# A nanobody against a bacterial lipoyl-binding domain

A proline stood out in the site on this target, a bacterial lipoyl-binding domain-containing protein. It sat in a loop, ringed by nanobody side chains.

The target sequence: MRYNIEIPPTADGALEVTVVSWIKETGAQVSKGQELAEATTEKITLYVTSPADGTLSEIVVKAGSKVKVGTVIGVIDGD

The starting nanobody: EVQLLESGGGLVQAGDSLRLSCAASGRTFSIDINGWFRQAPGKEREFVAAINVGDGSTYYADSVKGRFTISRDNAKNTVYLQMNSLKPEDTAIYYCAAYTYERVGDRVRLPVDRYWGQGTQVTVSS

This is the structural model for those sequences.
């Protein structure tokens, strides 16, 4: 089962985030709720979490990119 | 577990207004953010609006600012989207979403949980 990693509506109202770094690499085994990427909105550090148990199969948005809320930044191939 | 049920969609003419409702049931006391997304045929789902349940602050996509208003009735666990001055390009299935997060200082884990409604169709004819 494939699950998209989407930038969620932020706690501080920002409409865009900058992806600072990926905590996991393509191929890593991950658990639901595990932190996958660090992003920032200038006020907060947002740790975007995995929607499912599985493997991080694709990084769609590289570190350094500024993207809107709702953007798919990666893909989990679910267990 | 939280369940979300949208209502209020329909067929209207350009310039009309509609109000969407999203009733939440189950473990609703933990919801931190409510949101609306939409998906037009052949397009990706896009963000429309969100409200922070705690402080009531609201956030809108540029395409709907000034026309749409998100609000929440905490007693009813219901979030609303008031859509004014509707345009044909607003035609989509509208989805309600609910999110929880964890925060320690400036660090936010989001989402801890995420819930989607089934969607309600809004069609705006010219």
């Amino acid at each position: 089962m494939r699950y998209n990693i989407e930038i969620p509506p932020t706690a501080d109202g920002a409409l865009e985030v900058t992806v600072v770094s990926w905590i996991k690499e393509t191929g890593a085994q991950v658990s639901k709720g595990q932190e996958l990427a660090e992003a920032t909105t200038e006020k907060i550090t947002l740790y975007v979490t995995s929607p499912a148990d599985g493997t991080l199969s694709e990084i769609v948005v590289k570190a350094g990119s500024k993207v809107k809320v709702g953007t798919v930044i990666g893909v989990i191939d679910g267990d | 577990e939280v369940q979300l049920l949208e209502s209020g969609g329909g067929l209207v003419q350009a310039g009309d207004s509609l109000r969407l409702s999203c009733a939440a049931s189950g473990r609703t006391f933990s919801i931190d953010i409510n949101g609306w997304f939409r998906q037009a045929p052949g397009k990706e789902r896009e963000f429309v609006a969100a409200i922070n349940v705690g402080d009531g602050s609201t956030y809108y996509a540029d395409s709907v600012k000034g026309r749409f208003t998100i609000s929440r009735d905490n007693a009813k666990n219901t979030v609303y989207l008031q859509m004014n001055s509707l345009k044909p390009e607003d035609t989509a299935i509208y989805y309600c979403a609910a999110y929880t997060y964890e925060r320690v200082g400036d660090r936010v884990r989001l989402p801890v949980d995420r819930y989607w409604g089934q969607g309600t169709q809004v069609t705006v004819s010219s």

With each chain numbered sequentially, that proline was the target's P9, and around it lay the binder's I33, F37, F47, A50 and Y99. Nearby, the binder's CDR3 loop paired backbone to backbone with the target strand carrying T45 and Y47.

Structures and outcomes alike were computed, not measured, with each effect read from a comparison of predicted interfaces. Every variant was built on the running best and judged against it.

## 1. D106S/V108E/R114K

We began in CDR3. D106 and V108 made backbone hydrogen bonds to the target strand, V108 also leaned on target I44, and R114 formed a salt bridge with target E6.

The variant came out far behind in the prediction. K114 kept the bridge and E108 still touched I44, but the backbone bonds at 106 and 108 were gone. Weakened strand pairing was the likely cost.

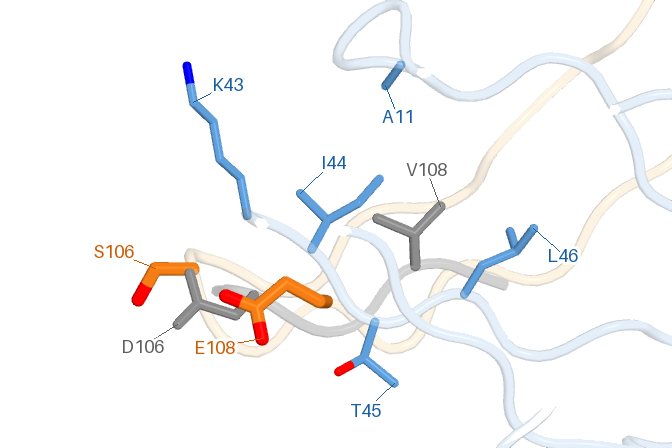
V108E and D106S near target I44 and T45, with old side chains gray, new ones orange and target residues blue. Throughout, dashed lines are the polar contacts of just the one model drawn; only those that persist from model to model count as bonds in the text.

## 2. A50V/Y99F/L110F

Framework-flanked CDR2 supplied A50, which touched target P9. In CDR3, Y99 rested on target P8 and P9, and L110 on P8, T10 and L46.

The prediction put this variant far behind, with no reliable docking. Larger side chains may have crowded the prolines, though the lost tyrosine hydroxyl could also have mattered.

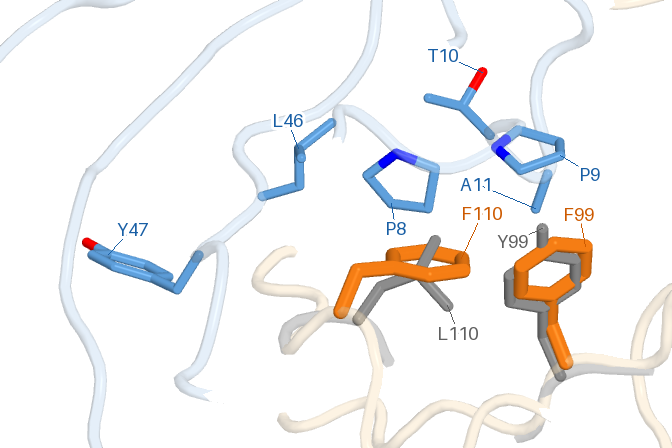
L110F and Y99F beside target P8, P9 and L46.

## 3. N52L/Y59D/R103Y

In CDR2, N52 hydrogen-bonded to the backbone of target A11, and Y59 lay against target G13. CDR3's R103 only grazed target I44.

This combination fell far behind, and its placement was uncertain. Leucine cannot make asparagine's side-chain hydrogen bond, and aspartate lacks a ring to cover the loop, so either could have contributed.

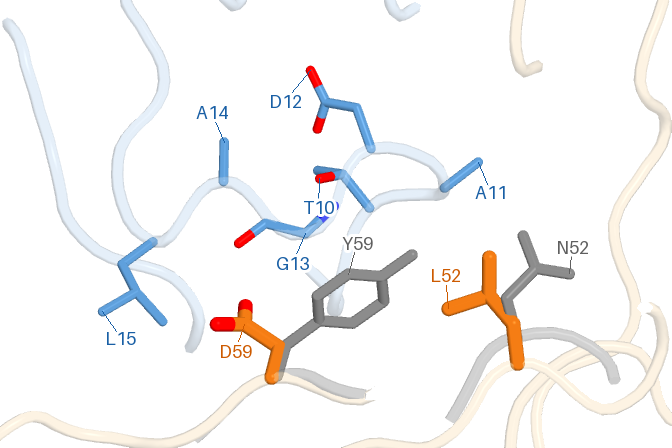
Y59D and N52L along the target loop from T10 to L15.

## 4. Y99I/V108T/P111T

Here were three CDR3 positions: Y99 on the target prolines, V108 on target I44, and P111, which touched target P8 and bonded through its backbone to T49.

The result lay far behind the running best. No convincing complex emerged, perhaps because several nonpolar contacts were disturbed at once.

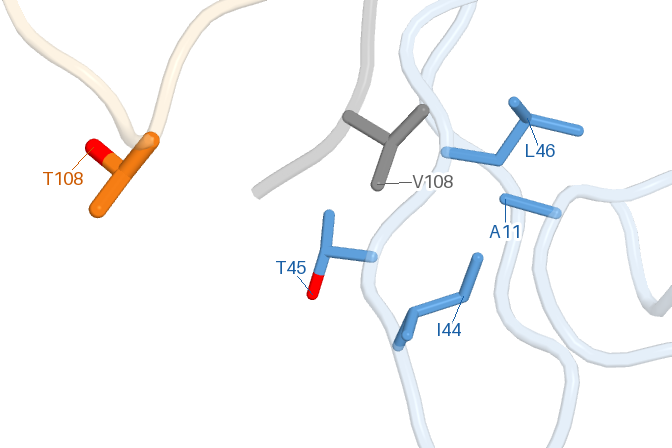
V108T near target I44 and L46, with the variant laid onto the earlier design's pose.

## 5. Y59W/L110D

Y59 had been touching target G13, while L110 sat against target P8, T10 and L46 and paired with Y47's backbone.

The pair came out behind. W59 reached further, to target P9 and T10. D110 kept the backbone pairing but left T10 and L46, and the binder's D106 lost its bond to target T45. A charge in these largely nonpolar surroundings may have outweighed the larger ring's contacts.

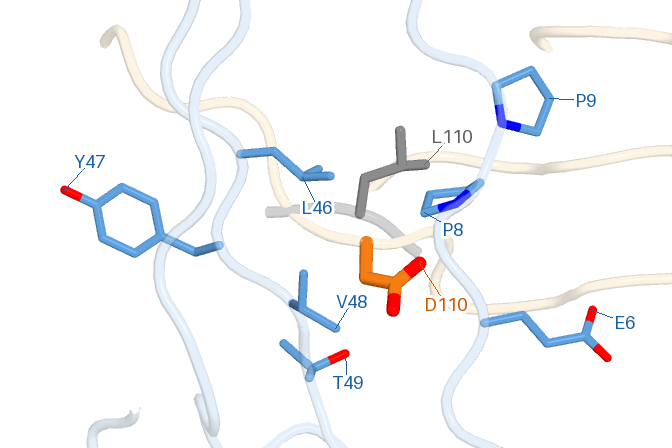
L110D among target P8, L46, V48 and T49.

## 6. Y101R

This single replacement concerned a CDR3 tyrosine resting on target A11.

Arginine left the design far behind, without a dependable binding pose. That modest contact hardly explained so large an effect, but a flat ring probably suited this uncharged stretch better than a flexible, charged chain.

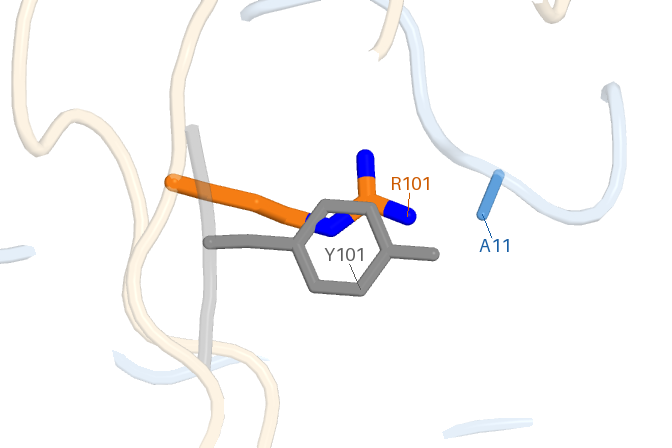
Y101R next to target A11.

## 7. Y59F/D106E

Two conservative replacements followed, at Y59 beside target G13 and at D106, backbone-bonded to target T45.

In the prediction they landed far behind. F59 touched target D12 and G13, and new salt bridges appeared elsewhere, but E106 lost its hold and the binder's V108 left target I44. As in the first variant, changing D106 accompanied a loosening of this end of the strand.

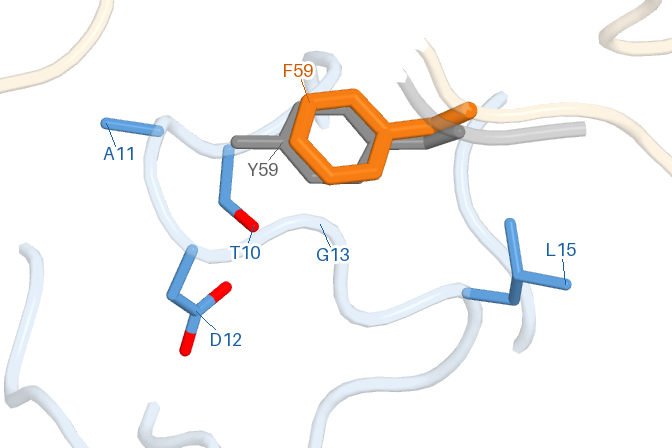
Y59F near target D12 and G13.

## 8. V112L

V112, in CDR3, had no lasting contact with the target.

Leucine came out ahead, and the variant became the running best. L112 only brushed target K32 and T49, so contacts explained little. It may have helped the loop hold its shape.

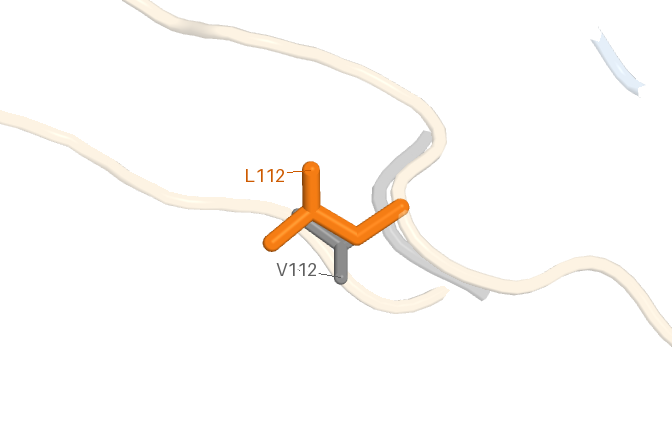
V112L, with no target residue close enough to be drawn.

## 9. I33V

CDR1's I33 was among the side chains enclosing target P9, and valine shortened it by one carbon.

That small change put the design far behind. V33 still touched P9 and added target A11, while the binder's Y101 gained a hydrogen bond to P9's backbone. The contacts did not account for the loss.

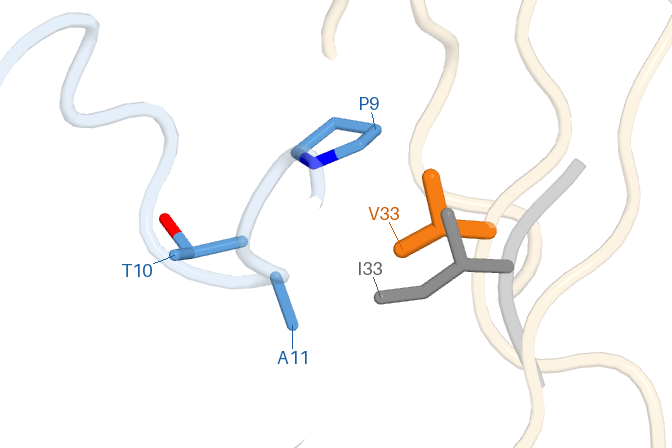
I33V facing target P9, T10 and A11.

## 10. I33V/R109Y/L110G

The same replacement at I33, beside target P9, now had two CDR3 companions. R109 had a salt bridge to target E35 and a hydrogen bond to target G33's backbone. L110 touched target P8, T10 and L46, and paired with Y47 and T49.

This variant came out ahead, and all three replacements were carried forward. Y109 lay on target E35 and Y47, G110 kept the backbone pairing, V33 spanned target P9 to A11, and the binder's Y101 moved onto P8. Removing the leucine may have let the target loop settle differently. Valine's effect evidently depended on its company, although the two companions were not separated.

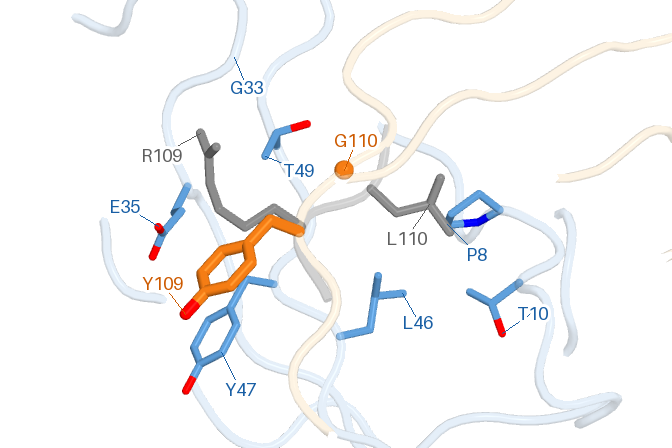
L110G and R109Y near target P8, E35, Y47 and T49.

## 11. P111V

P111 remained against target P8, with its backbone bonded to target T49.

With valine, the design dropped far behind and could not be placed with confidence. Proline's rigid ring probably set the course of CDR3 here, which would also fit the earlier variant containing threonine.

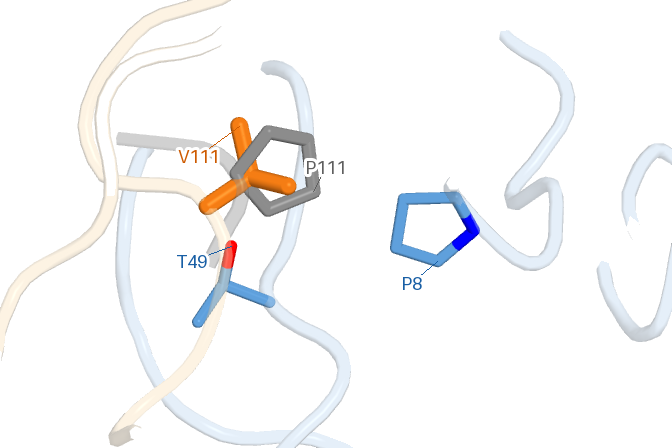
P111V between target P8 and T49.

## 12. N52Y/Y99S/Y109S

N52 bonded to target A11's backbone, Y99 covered the target prolines, and Y109 rested on target E35 and Y47.

Far behind was again the verdict. S109 found a hydrogen bond to E35, but Y52 merely touched A11, S99 lost contact, and the binder's F47 came off target P9. The enclosure around the prolines seemed to have opened.

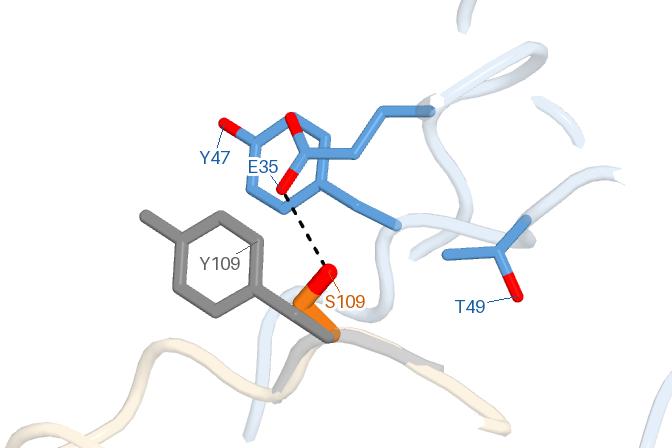
Y109S near target E35, Y47 and T49.

## 13. R103S/Y109R

R103 still only skimmed target I44. Y109, lying on target E35 and Y47, went back to arginine.

The prediction placed this pair ahead, making it the running best. R109 regained the E35 salt bridge and the bond to target G33 while still touching Y47, and S103 made no steady contact. Restored charge pairing was a plausible reason, though serine's share was unknown.

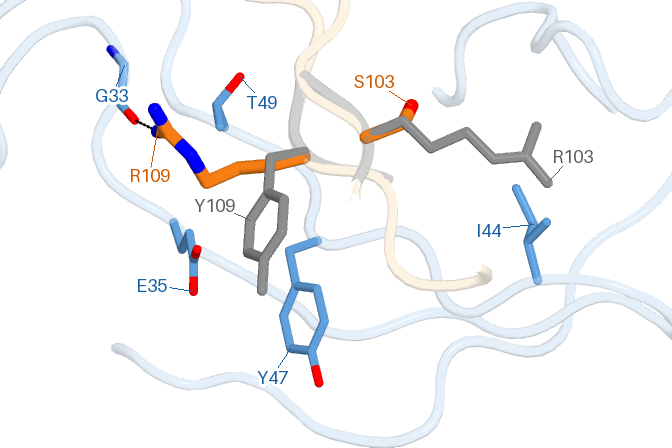
Y109R and R103S with target G33, E35, I44 and Y47.

## 14. V33A

V33 now touched target P9, T10 and A11.

Trimming it to alanine sent the design far behind. A33 lost those contacts, and the binder's F37, F47 and Y59 all left P9. A methyl group was probably too small to support the pocket.

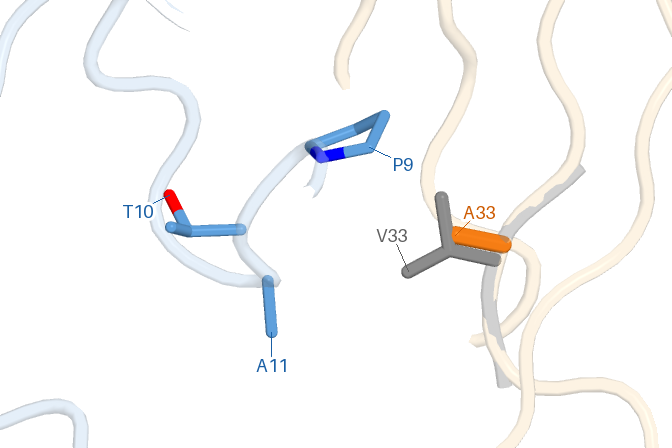
V33A opposite target P9, T10 and A11.

## 15. R107V/G110R

In CDR3, R107 lay on target Y47, and G110 made backbone bonds to target Y47 and T49.

These replacements came out far behind. R110 formed a salt bridge with target E35 but lost the backbone bonds. Instead, the backbones of V107 and R109 paired with target T45 and Y47, suggesting that the strand had slipped out of register.

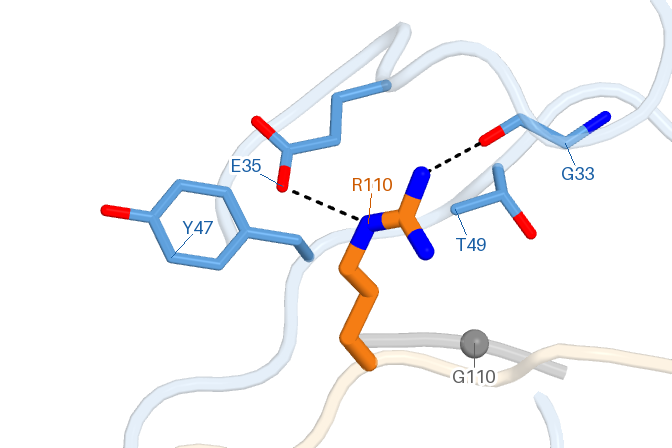
G110R near target E35, Y47 and T49.

## 16. R109K

R109 bridged to target E35, bonded to target G33 and touched Y47.

Lysine came out about level, so the running best kept arginine. K109 touched E35 and target T49 without the bridge or the G33 bond. Those interactions therefore looked dispensable, which cautioned against crediting the earlier gain to the bridge alone.

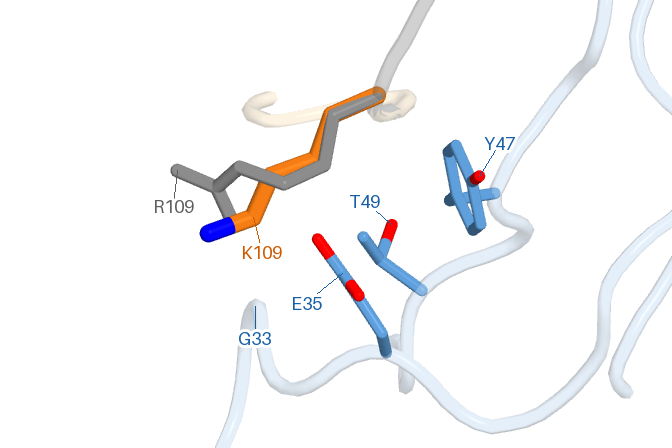
R109K with target G33, E35, Y47 and T49.

## 17. A50K/Y59N

A50 was just within reach of target P9. Y59 by now covered target P9, G13 and L15 and hydrogen-bonded to T10's backbone.

The variant finished far behind, with no trustworthy pose. Lysine may have crowded the proline pocket, and asparagine could hardly cover as much loop as tyrosine.

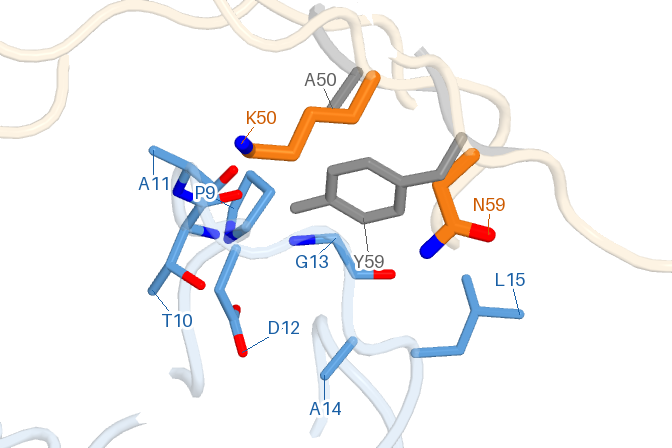
Y59N and A50K near target P9 to L15, with the variant laid onto the earlier design's pose.

## What this target wanted

The overall best was variant 13, carrying I33V/R103S/L110G/V112L. It came out far ahead of the start, with a confidently predicted interface.

Its sequence: EVQLLESGGGLVQAGDSLRLSCAASGRTFSIDVNGWFRQAPGKEREFVAAINVGDGSTYYADSVKGRFTISRDNAKNTVYLQMNSLKPEDTAIYYCAAYTYESVGDRVRGPLDRYWGQGTQVTVSS

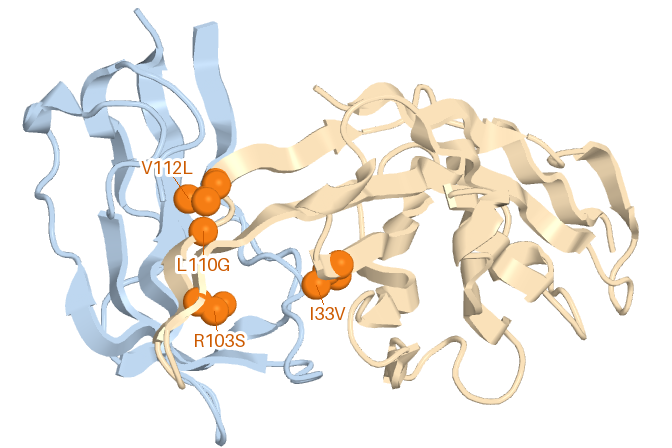
The final complex, with the target pale blue, the binder pale orange and side chains that differ from the start as orange spheres.

The predictions favored, first, a snug nonpolar enclosure for the target's P8 and P9, built from the binder's F37, F47, Y99, Y101 and P111 and a branched side chain at 33. Valine served there only alongside other changes. The binder's N52 and Y59 held the adjoining loop through packing and hydrogen bonds to its backbone.

Second, they favored a CDR3 paired in register with target T45, Y47 and T49. The best design used D106, a nonpolar V108 and glycine at 110, with leucine just beyond at 112. At the edges, the binder's R45 and R114 met target E6, and D113 met target K32, though none was tested alone. Position 109 accepted arginine or lysine near target E35.

The clearest things to avoid were arginine at 101, valine at 111 and alanine at 33. On evidence from combined replacements, the predictions also disfavored enlarging A50, charging 110, and changing D106 or Y99. New salt bridges did not rescue variants whose strand pairing had loosened.